Mutations at the interface of an antibody Fv with a CENP-V/GFA domain protein

The target is a CENP-V/GFA domain-containing protein from Alphaproteobacteria, and the sequence used here may be a single domain of it. The binder is an antibody Fv of 230 residues. Every structure and binding outcome below comes from computation, and none from measurement.

Target sequence: MADARCSCGALRLMLSEPAKLVVACHCLDCQRRTGAPFGVGAFYPVDAVAISGTSKEFTREAASGGKVHTYFCPSCGSSVYWKADNLPSFVGVAVGAMADPKFPAPARSVFEQSKHDWVQIEGAEHFQQSSAAKNSN

Starting design: VH: EVQLVQSGAEVKKPGSSVKVSCKASGGTLGDATINWVRQAPGQGLEWMGGILRYFNLVNYAQKFQGRVTITADESTSTAYMELSSLRSEDTAVYFCARETYTEGPRSDIWGQGTMVTVSS VL: QSVLTQPPSASGTPGLRVTISCSGSSSNIGIFKVNWYQHLPGTAPKLLIHSNSKRPSGVPDRFSGSKSGTSASLAISGLQSEDEADYYCAAEDSRTKDVVFGGGTKLTVL

Predicted complex (target, then binder):
């Protein structure tokens, strides 16, 4: 069982199963969202995620089509989780919101075409763009 | 209403391979895991592996690592399981099943099963 | 040699309650949700209980599941003759990432 929360603790997630996949994402949206040189997300089945507290939604277009609904704490601003329209069975959770240095390393490093040159993600499979299967291929 | 329709029964010789198909009818394969489960005569259910199609993430049961290949073709809404180096103990009914993790009661759907007989 | 241990058989009397146990470890039932499957010979398995205790649509409420520590239990109240089947527990195992099934319990209704 893992626990994720915003900086002030008002927005919390209880995660009742291990993540299905942990991904480092270097796309510019993830860089802007986090304010860091990349984001790290963990994907959980929707029924493994219990959300409490108040969040505010920001919705953007995904590069792969469809929308991504990001959720952040309106009090402290931390972005904690997101849902993608093309992935309704899963919730994406910001690994930084676990605040756990023992959290499993990313299995994949995606959108490396926008990766900062000095960043290295050890042990991950590397992709210039998305590692997700194409909709019709 | 999505149904999973599997390919027909097969009779195979030891040492050969079999590829079982699992086609989604009335919908798509979905964004959650497609699992392959078999049952040999007189035995229990045995998980062989699964594919989380959206991520193209495949996990194989340790017992079958190196002999099983699981794939999916989204353009035809069909998942495949190929088992190589067949032995007589691989005689079994092979099922595919799709999970969902959506709001409301979770459900799954199963293919009708494919009998594979391995004999010389 | 199933990773999850179930009694190989169970029996019950119509109208009464029967329970079927499933014993695992901290790497499977201890951290993952348990599913139960009903399997009538000659058919595909059917999801009976998911997420330890939740029923899919169409499953009668006389079927219930629970989990405590590294063990799970399926209970069937108001036992009926059509409940005669094989029952399997299943969970993910964190060490192998396998889905592991119990060995199955053949339920006889007497």
């Amino acid at each position: 069982m893992a626990d994720a929360r915003c900086s002030c603790g008002a927005l919390r997630l209880m995660l009742s199963e291990p993540a299905k996949l942990v991904v480092a994402c270097h796309c510019l949206d993830c860089q802007r969202r986090t304010g860091a040189p990349f984001g790290v997300g963990a994907f959980y089945p929707v029924d493994a995620v219990a959300i409490s507290g108040t969040s505010k939604e920001f919705t953007r277009e995904a590069a792969s089509g469809g929308k991504v609904h990001t959720y952040f704490c309106p009090s402290c601003g931390s972005s904690v989780y997101w849902k993608a329209d093309n992935l309704p069975s899963f919730v994406g959770v910001a690994v930084g919101a676990m605040a756990d240095p023992k959290f499993p390393a990313p299995a994949r490093s995606v959108f490396e075409q926008s990766k900062h040159d000095w960043v290295q993600i050890e042990g991950a499979e590397h992709f210039q763009q998305s590692s997700a299967a194409k909709n019709s291929n | 209403e999505v149904q999973l329709v599997q390919s027909g029964a097969e009779v195979k010789k030891p040492g050969s391979s079999v590829k079982v198909s699992c086609k989604a009818s009335g919908g798509t394969l979905g964004d959650a895991t497609i699992n392959w489960v078999r049952q040999a005569p007189g035995q229990g259910l045995e998980w062989m592996g699964g594919i989380l199609r959206y991520f193209n993430l495949v996990n194989y049961a340790q017992k079958f690592q190196g002999r099983v290949t699981i794939t999916a073709d989204e353009s035809t809404s069909t998942a495949y399981m190929e088992l190589s180096s067949l032995r007589s103990e691989d005689t079994a009914v092979y099922f595919c099943a799709r999970e969902t993790y959506t709001e409301g009661p979770r459900s799954d759907i199963w293919g009708q099963g494919t009998m594979v007989t391995v004999s010389s | 040699q199933s990773v999850l241990t179930q009694p190989p058989s169970a029996s019950g009397t119509p109208g009464l309650r029967v329970t079927i146990s499933c014993s695992g470890s901290s790497s499977n039932i201890g951290i993952f949700k348990v599913n139960w499957y009903q399997h009538l010979p000659g058919t595909a398995p059917k999801l009976l209980i998911h997420s330890n205790s939740k029923r899919p649509s169409g499953v009668p409420d006389r079927f219930s599941g629970s989990k405590s520590g590294t063990s799970a239990s399926l209970a069937i109240s108001g036992l009926q003759s059509e409940d005669e089947a094989d029952y399997y527990c299943a969970a993910e195992d964190s060490r192998t990432k396998d889905v592991v099934f119990g060995g199955g319990t053949k339920l006889t209704v007497l």

Numbering is sequential along each chain and follows no antibody scheme. Binder residues carry the label VH or VL, and unlabelled residues belong to the target.

The site combines strand residues, including Lys20, Leu21, Phe43, Pro45, Phe90 and Arg108, with loops around Glu17, Asp47, Pro88 and Ala133. In the starting model, VH Asp31 of CDR-H1 lies against Leu87, Pro88 and Ser89, while CDR-H2 covers the hydrophobic side chains of Leu21, Phe43, Leu87 and Phe90. CDR-H3 reaches Pro45 and Asp47, CDR-L1 meets Glu17 and Pro18, and VL Glu92 of CDR-L3 forms a salt bridge with Lys20. Each variant is made from the best design so far and compared with it.

1. VH D31I/T102S is computed to be strongly unfavorable. VH Asp31 hydrogen-bonds to the backbone and side chain of Ser89, which an isoleucine side chain cannot do, whereas VH Thr102 in CDR-H3 only grazes Val46. The variant has no reliable predicted binding mode. Loss of the polar contacts is a plausible cause, although the two mutations are not separated.

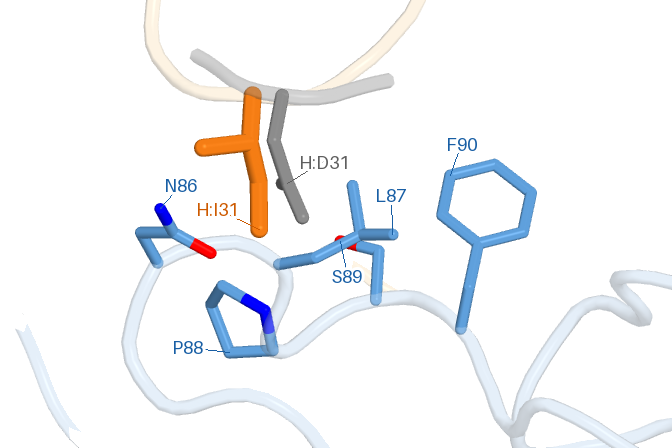
VH D31I near target residues Asn86 to Phe90, with the variant overlaid on the earlier pose, the old side chain in gray, the new one in orange and target residues in blue. In every panel, a dashed line is a polar contact in that particular model; some don't hold up in repeat predictions, and the text doesn't count them.

2. VH Y54H leaves predicted binding about the same. In CDR-H2, histidine keeps the tyrosine's contact with Leu87 and its main-chain hydrogen bond to Ala133, but gives up Asn86 and Ala132. Nearby, VH Phe55 gains contact with Phe90. The tyrosine's hydrogen bond to Asn86 thus seems dispensable or compensated, and the starting design is retained.

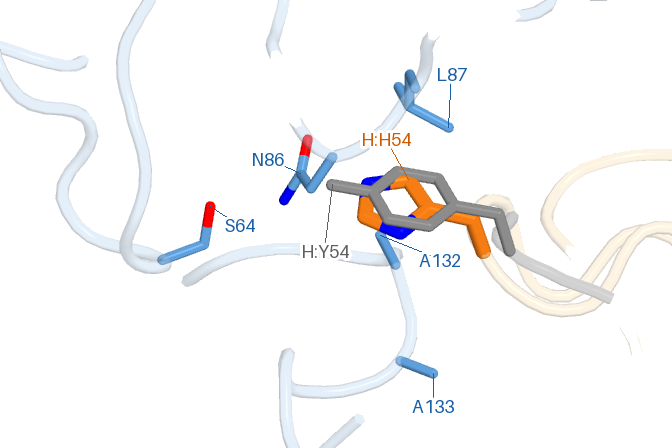
VH Y54H with target Asn86, Leu87, Ala132 and Ala133.

3. VH T102D with VL K33Y is computed to be neutral. VL Lys33 in CDR-L1 rests against Glu17, while the tyrosine spreads over Ser16, Glu17 and Ala48 and makes hydrogen bonds with Glu17 and the Asp47 backbone. VH Asp102 has no persistent contact. The broader footprint brings no net benefit, and neither mutation is kept.

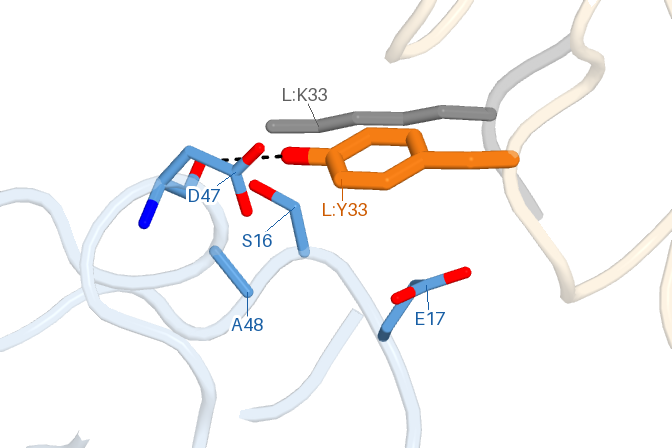
VL K33Y with target Ser16, Glu17, Asp47 and Ala48.

4. The variant combining VH R53P and VL F32Y is more likely to bind, by the model, and becomes the best design so far. VH Arg53 only brushes Ala133, and proline makes no lasting contact. VL Tyr32 lies against Glu17 and Pro18, as the phenylalanine does. Elsewhere, VH Phe55 gains Phe90 and VL Lys33 loses its packing against Glu17. Proline may stiffen CDR-H2, or the added hydroxyl may suit the polar surroundings of Glu17, but neither mutation can be credited alone.

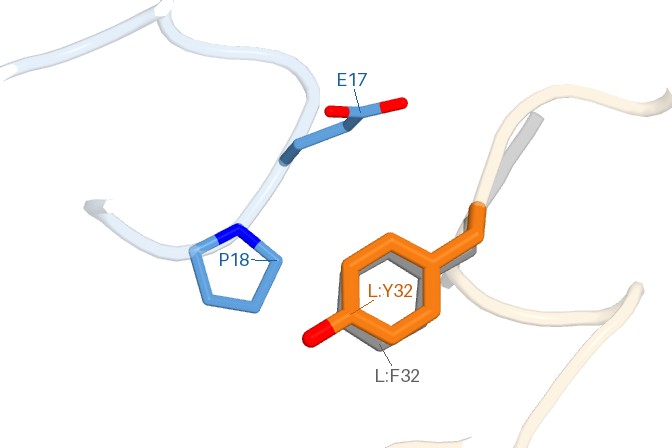
VL F32Y beside target Glu17 and Pro18.

5. VL I31V makes no appreciable difference to the prediction and is set aside. This CDR-L1 isoleucine skims Ser16 and Pro18, and valine, one carbon smaller, has no steady partner. VH Phe55 also loses Phe90 without evident cost, which cautions against reading much into that contact.

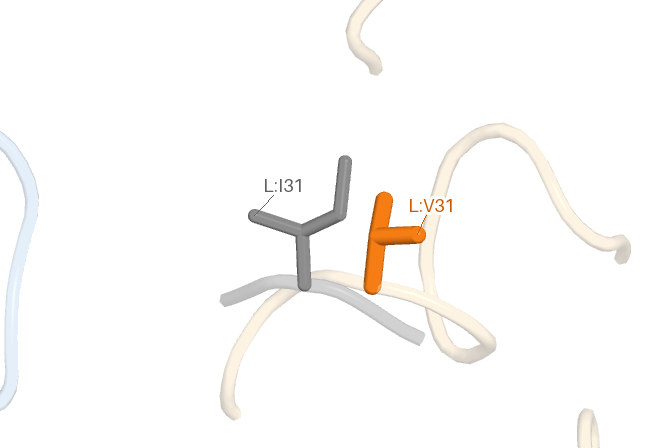
VL I31V, with the earlier binder overlaid on the new pose and no target residue near enough to draw.

6. With VH D31N/L57E, the Fv is far less likely to bind, by the model, and cannot be placed on the target with confidence. Asparagine preserves the size of VH Asp31 but removes its charge and turns an acceptor into a donor, which could disturb the bonds to Ser89. VH Leu57 in CDR-H2 has only marginal contact with Lys20 and Arg108. Any attraction of glutamate to those basic residues fails to rescue the pair.

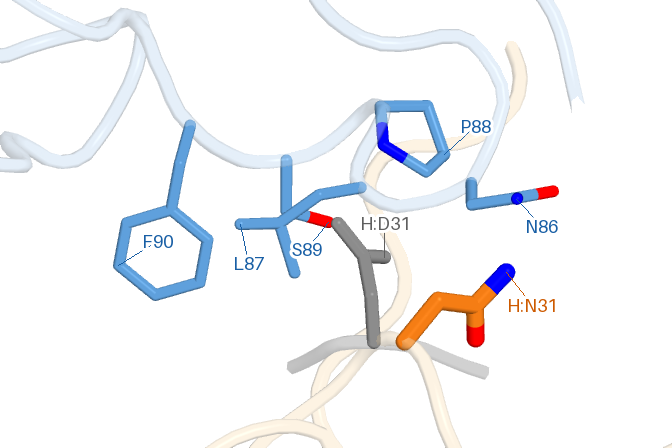
VH D31N with target residues Asn86 to Phe90.

7. VH D31F/Y101F is also computed to be strongly unfavorable, with no dependable pose. Phenylalanine puts a bulky nonpolar ring where VH Asp31 bonds to Ser89. VH Tyr101 in CDR-H3, which lies against Pro45 and Ser89 and shares a backbone hydrogen bond with Asp47, loses only its hydroxyl. The first mutation is chemically the more drastic, but either could contribute.

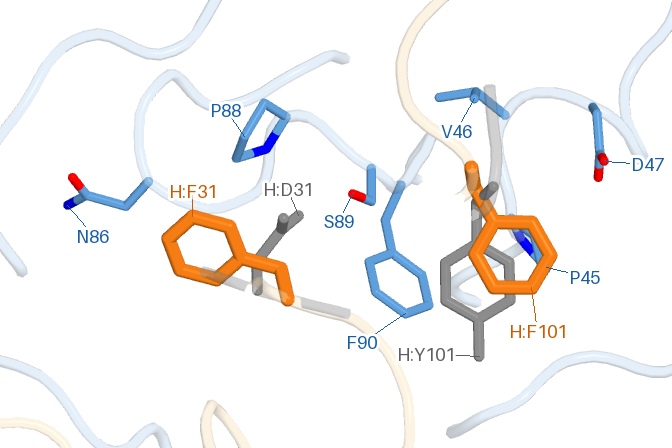
VH D31F/Y101F with target Pro45, Asp47, Pro88, Ser89 and Phe90.

8. VH D31N/T102Y together with VL I29S/K33Y makes binding much less likely in the model, and no credible complex emerges. Beforehand, VL Lys33 forms a salt bridge with Asp47, VH Thr102 is peripheral and VL Ile29 has no stable target contact. Several causes are possible, but VL K33Y is tolerated in variant 3, and replacement of VH Asp31 is common to every large loss so far.

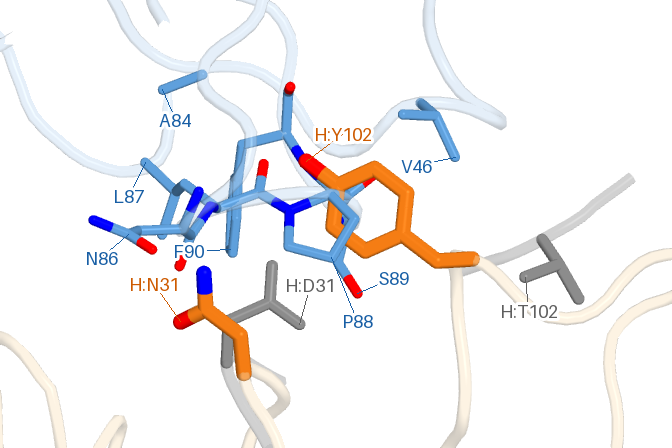
VH D31N/T102Y overlaid on the earlier pose, with target Val46, Ala84 and Asn86 to Phe90.

9. VH L52I is computed to be favorable and is carried forward alongside VH R53P and VL F32Y. Both leucine and isoleucine contact Phe90 from CDR-H2, so the contacts do not explain the gain. As the only mutation, it does earn the credit. Branching closer to the backbone may fit the aromatic ring better or steady the loop.

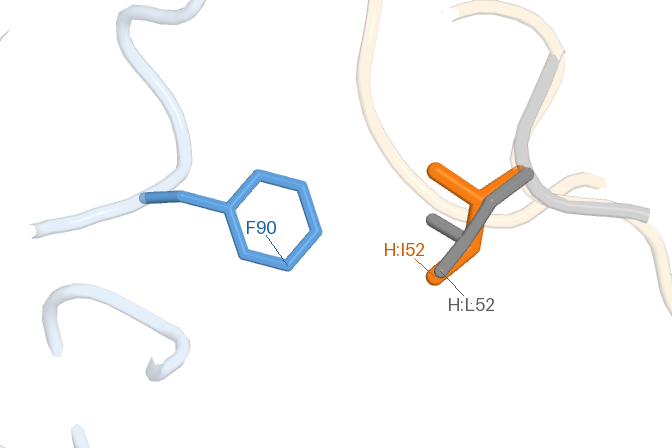
VH L52I beside target Phe90.

10. VL I31V, now on the new background, is again neutral in the model and is not adopted. Here isoleucine rests on Pro18, whereas valine just reaches Ser16, and VL Lys33 loses its salt bridge to Asp47. The repeated result suggests that this edge of the interface tolerates a smaller side chain.

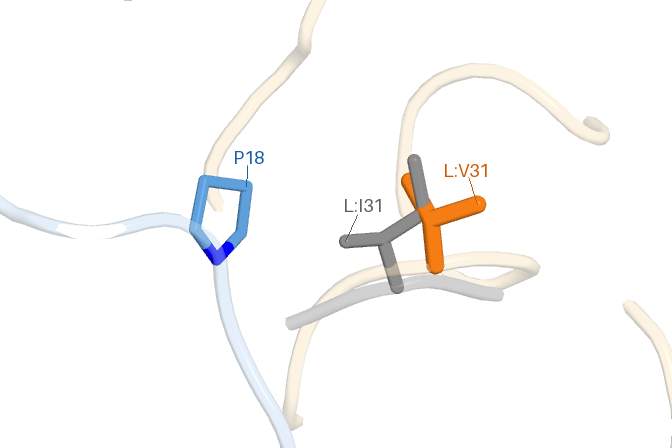
VL I31V near target Pro18.

11. VH Y54W/F55I is far less likely to bind, by the model. VH Phe55 spans Leu21, Phe43, Leu87 and Phe90, while isoleucine retains only Leu21 and the backbone hydrogen bond to Arg108. Tryptophan at VH 54 keeps Leu87 and bonds to the Ala133 backbone but leaves Asn86 and Ala132. VH Arg106 gains a salt bridge to Asp47, and VL Lys33 loses a hydrogen bond to Glu17. Since histidine makes similar contacts at VH 54 without penalty, poorer coverage of the hydrophobic patch is the likelier cause, though tryptophan's bulk may also matter.

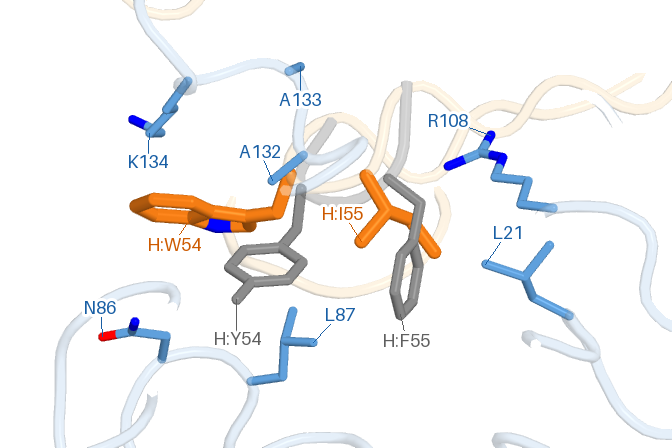
VH Y54W/F55I with target Leu21, Asn86, Leu87, Arg108 and Ala133.

12. VH D31W/Y54E is computed to be highly unfavorable, leaving the pose uncertain. Tryptophan is much larger than VH Asp31 and cannot accept hydrogen bonds from Ser89 as a carboxylate does. Glutamate introduces charge where VH Tyr54 lies against Asn86, Leu87 and Ala132. Both could be poor matches to their surroundings.

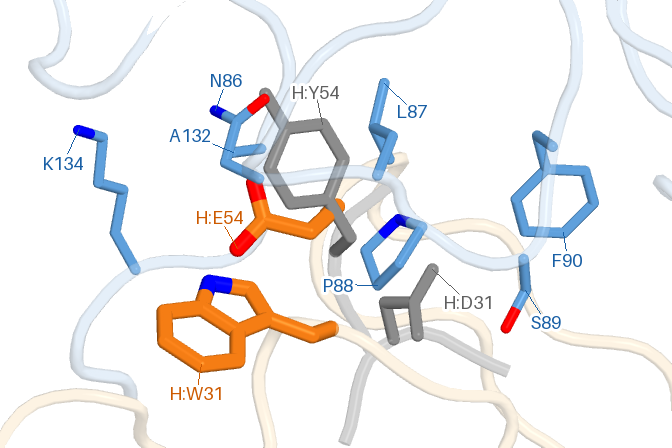
VH D31W/Y54E with target Asn86 to Phe90, Ala132 and Lys134.

13. VH I52T with VL Y32W sharply lowers the modelled likelihood of binding. Threonine still touches Phe90 but offers it a smaller, more polar surface. Tryptophan adds Ser16 to the contacts with Glu17 and Pro18, and VH Arg106 pairs with Asp47. However, the salt bridge from VL Glu92 to Lys20 and the backbone bond from VL Lys33 to Glu17 disappear. Poorer packing at Phe90 or a shift of VL by the larger ring could account for the loss.

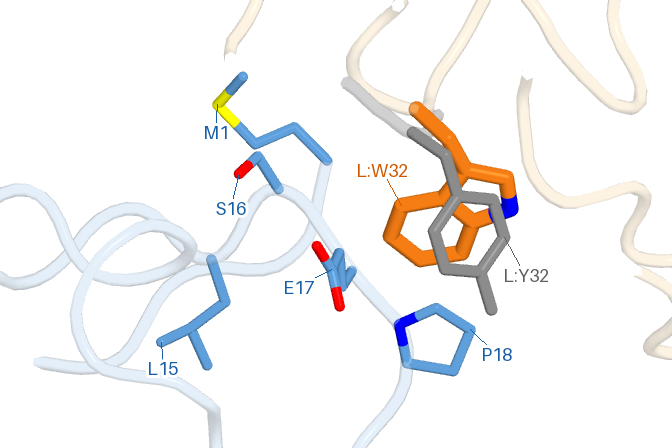
VL Y32W near target Ser16, Glu17 and Pro18, with the earlier binder overlaid on the new pose.

14. VH E103T/S107I with VL K33R/R95I is computed to be favorable, and all four mutations enter the best design so far. In CDR-H3, VH Thr103 meets Val46, where glutamate has no stable contact. VL Arg33 preserves the lysine's interactions, including salt bridges to Glu17 and Asp47. VH 107 and VL 95 have no regular target partner before or after. The new packing and removal of a negative charge near an acidic surface may help, but the contributions are unresolved.

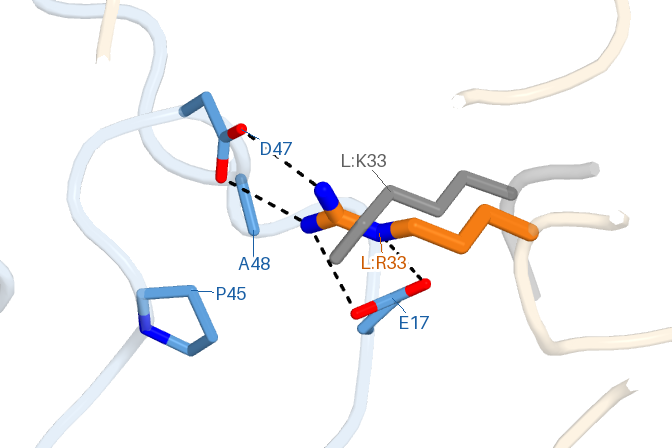
VL K33R with target Glu17, Pro45, Asp47 and Ala48.

15. VH N56F with VL I31Y is about as likely to bind as its parent, by the model, and is not retained. VH 56 bonds to Arg108 through its backbone, which probably explains its tolerance of a very different side chain. VL Tyr31 settles against Pro18, which isoleucine only grazes. Contacts appear from VH Asp31 to Phe90, VH Leu57 to Lys20 and VH Tyr101 to Ser89, while VH Thr103 loses Val46.

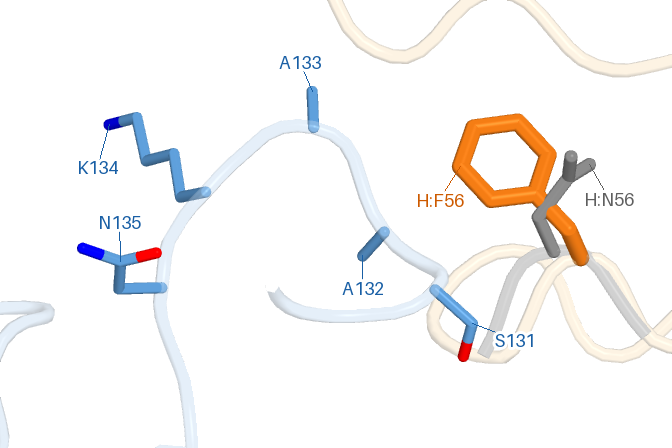
VH N56F with target residues Ser131 to Asn135.

16. VL S51K is computed to be neutral and is likewise left out. The CDR-L2 serine does not consistently reach the target, whereas lysine lies against Asp47 and hydrogen-bonds to its backbone. VH Tyr101 also gains interactions with Lys20 and Ser89. The cost of ordering and desolvating a flexible lysine may offset these additions.

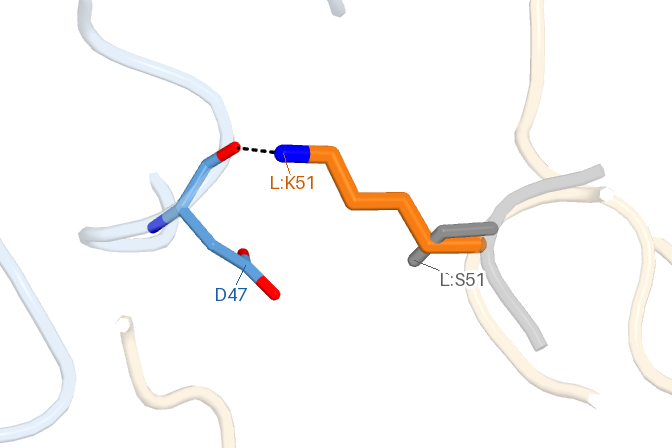
VL S51K beside target Asp47.

17. VH D31M is far less likely to bind, by the model. Methionine touches Pro88 and bonds to Ser89 through its own backbone, but the aspartate's side-chain hydrogen bonds and its packing against Leu87 and Ser89 are gone. This variant isolates VH 31 and supports the inference that the target loop calls for a short carboxylate.

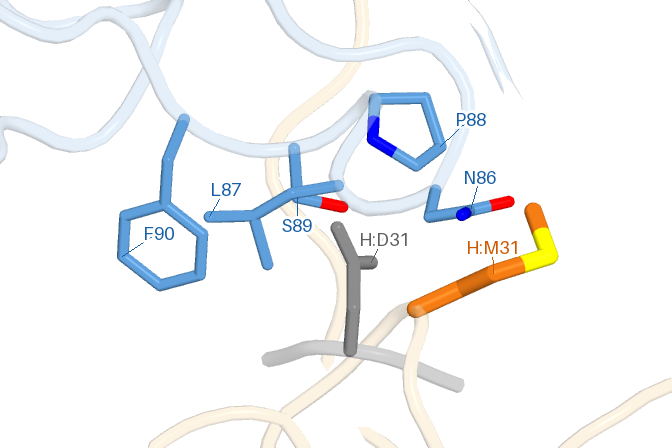
VH D31M with target residues Asn86 to Phe90.

The best design overall is variant 14, which carries VH L52I/R53P/E103T/S107I and VL F32Y/K33R/R95I. It is predicted to be far more likely to bind than the starting design, and its interface is modelled with confidence.

Final design: VH: EVQLVQSGAEVKKPGSSVKVSCKASGGTLGDATINWVRQAPGQGLEWMGGIIPYFNLVNYAQKFQGRVTITADESTSTAYMELSSLRSEDTAVYFCARETYTTGPRIDIWGQGTMVTVSS VL: QSVLTQPPSASGTPGLRVTISCSGSSSNIGIYRVNWYQHLPGTAPKLLIHSNSKRPSGVPDRFSGSKSGTSASLAISGLQSEDEADYYCAAEDSITKDVVFGGGTKLTVL

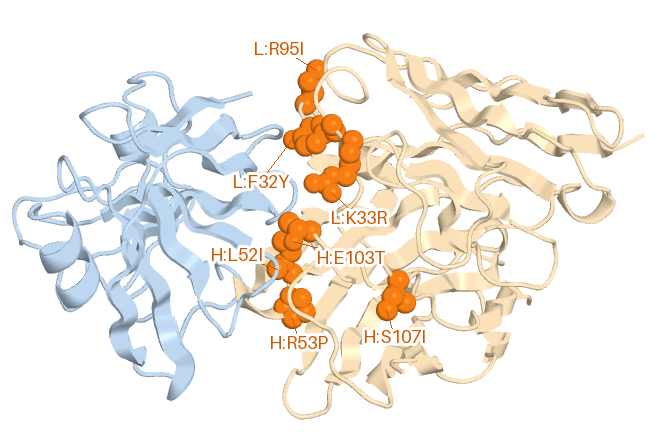
The final complex, with the target in pale blue, the binder in pale orange and side chains that differ from the start as orange spheres.

The predictions favor a polar anchor beside a well-covered hydrophobic patch. Aspartate at VH 31 supplies the anchor at Ser89, and every variant replacing it fares much worse. The patch is best served here by isoleucine at VH 52 against Phe90 and phenylalanine at VH 55 across Leu21, Phe43, Leu87 and Phe90, with VH Tyr101 covering Pro45 and VH Thr103 meeting Val46. On the charged side of the site, the favored design places VL Tyr32 against Glu17 and Pro18, a basic residue at VL 33 between Glu17 and Asp47, and VL Glu92 opposite Lys20.

Beyond keeping VH Asp31, the predictions argue against shrinking VH 55, making VH 52 polar, or introducing tryptophan at VH 54 or VL 32, although these cautions rest on paired mutations. VH 56, VL 31 and VL 51 tolerate the substitutions tried, but added contacts at the rim do not by themselves improve predicted binding.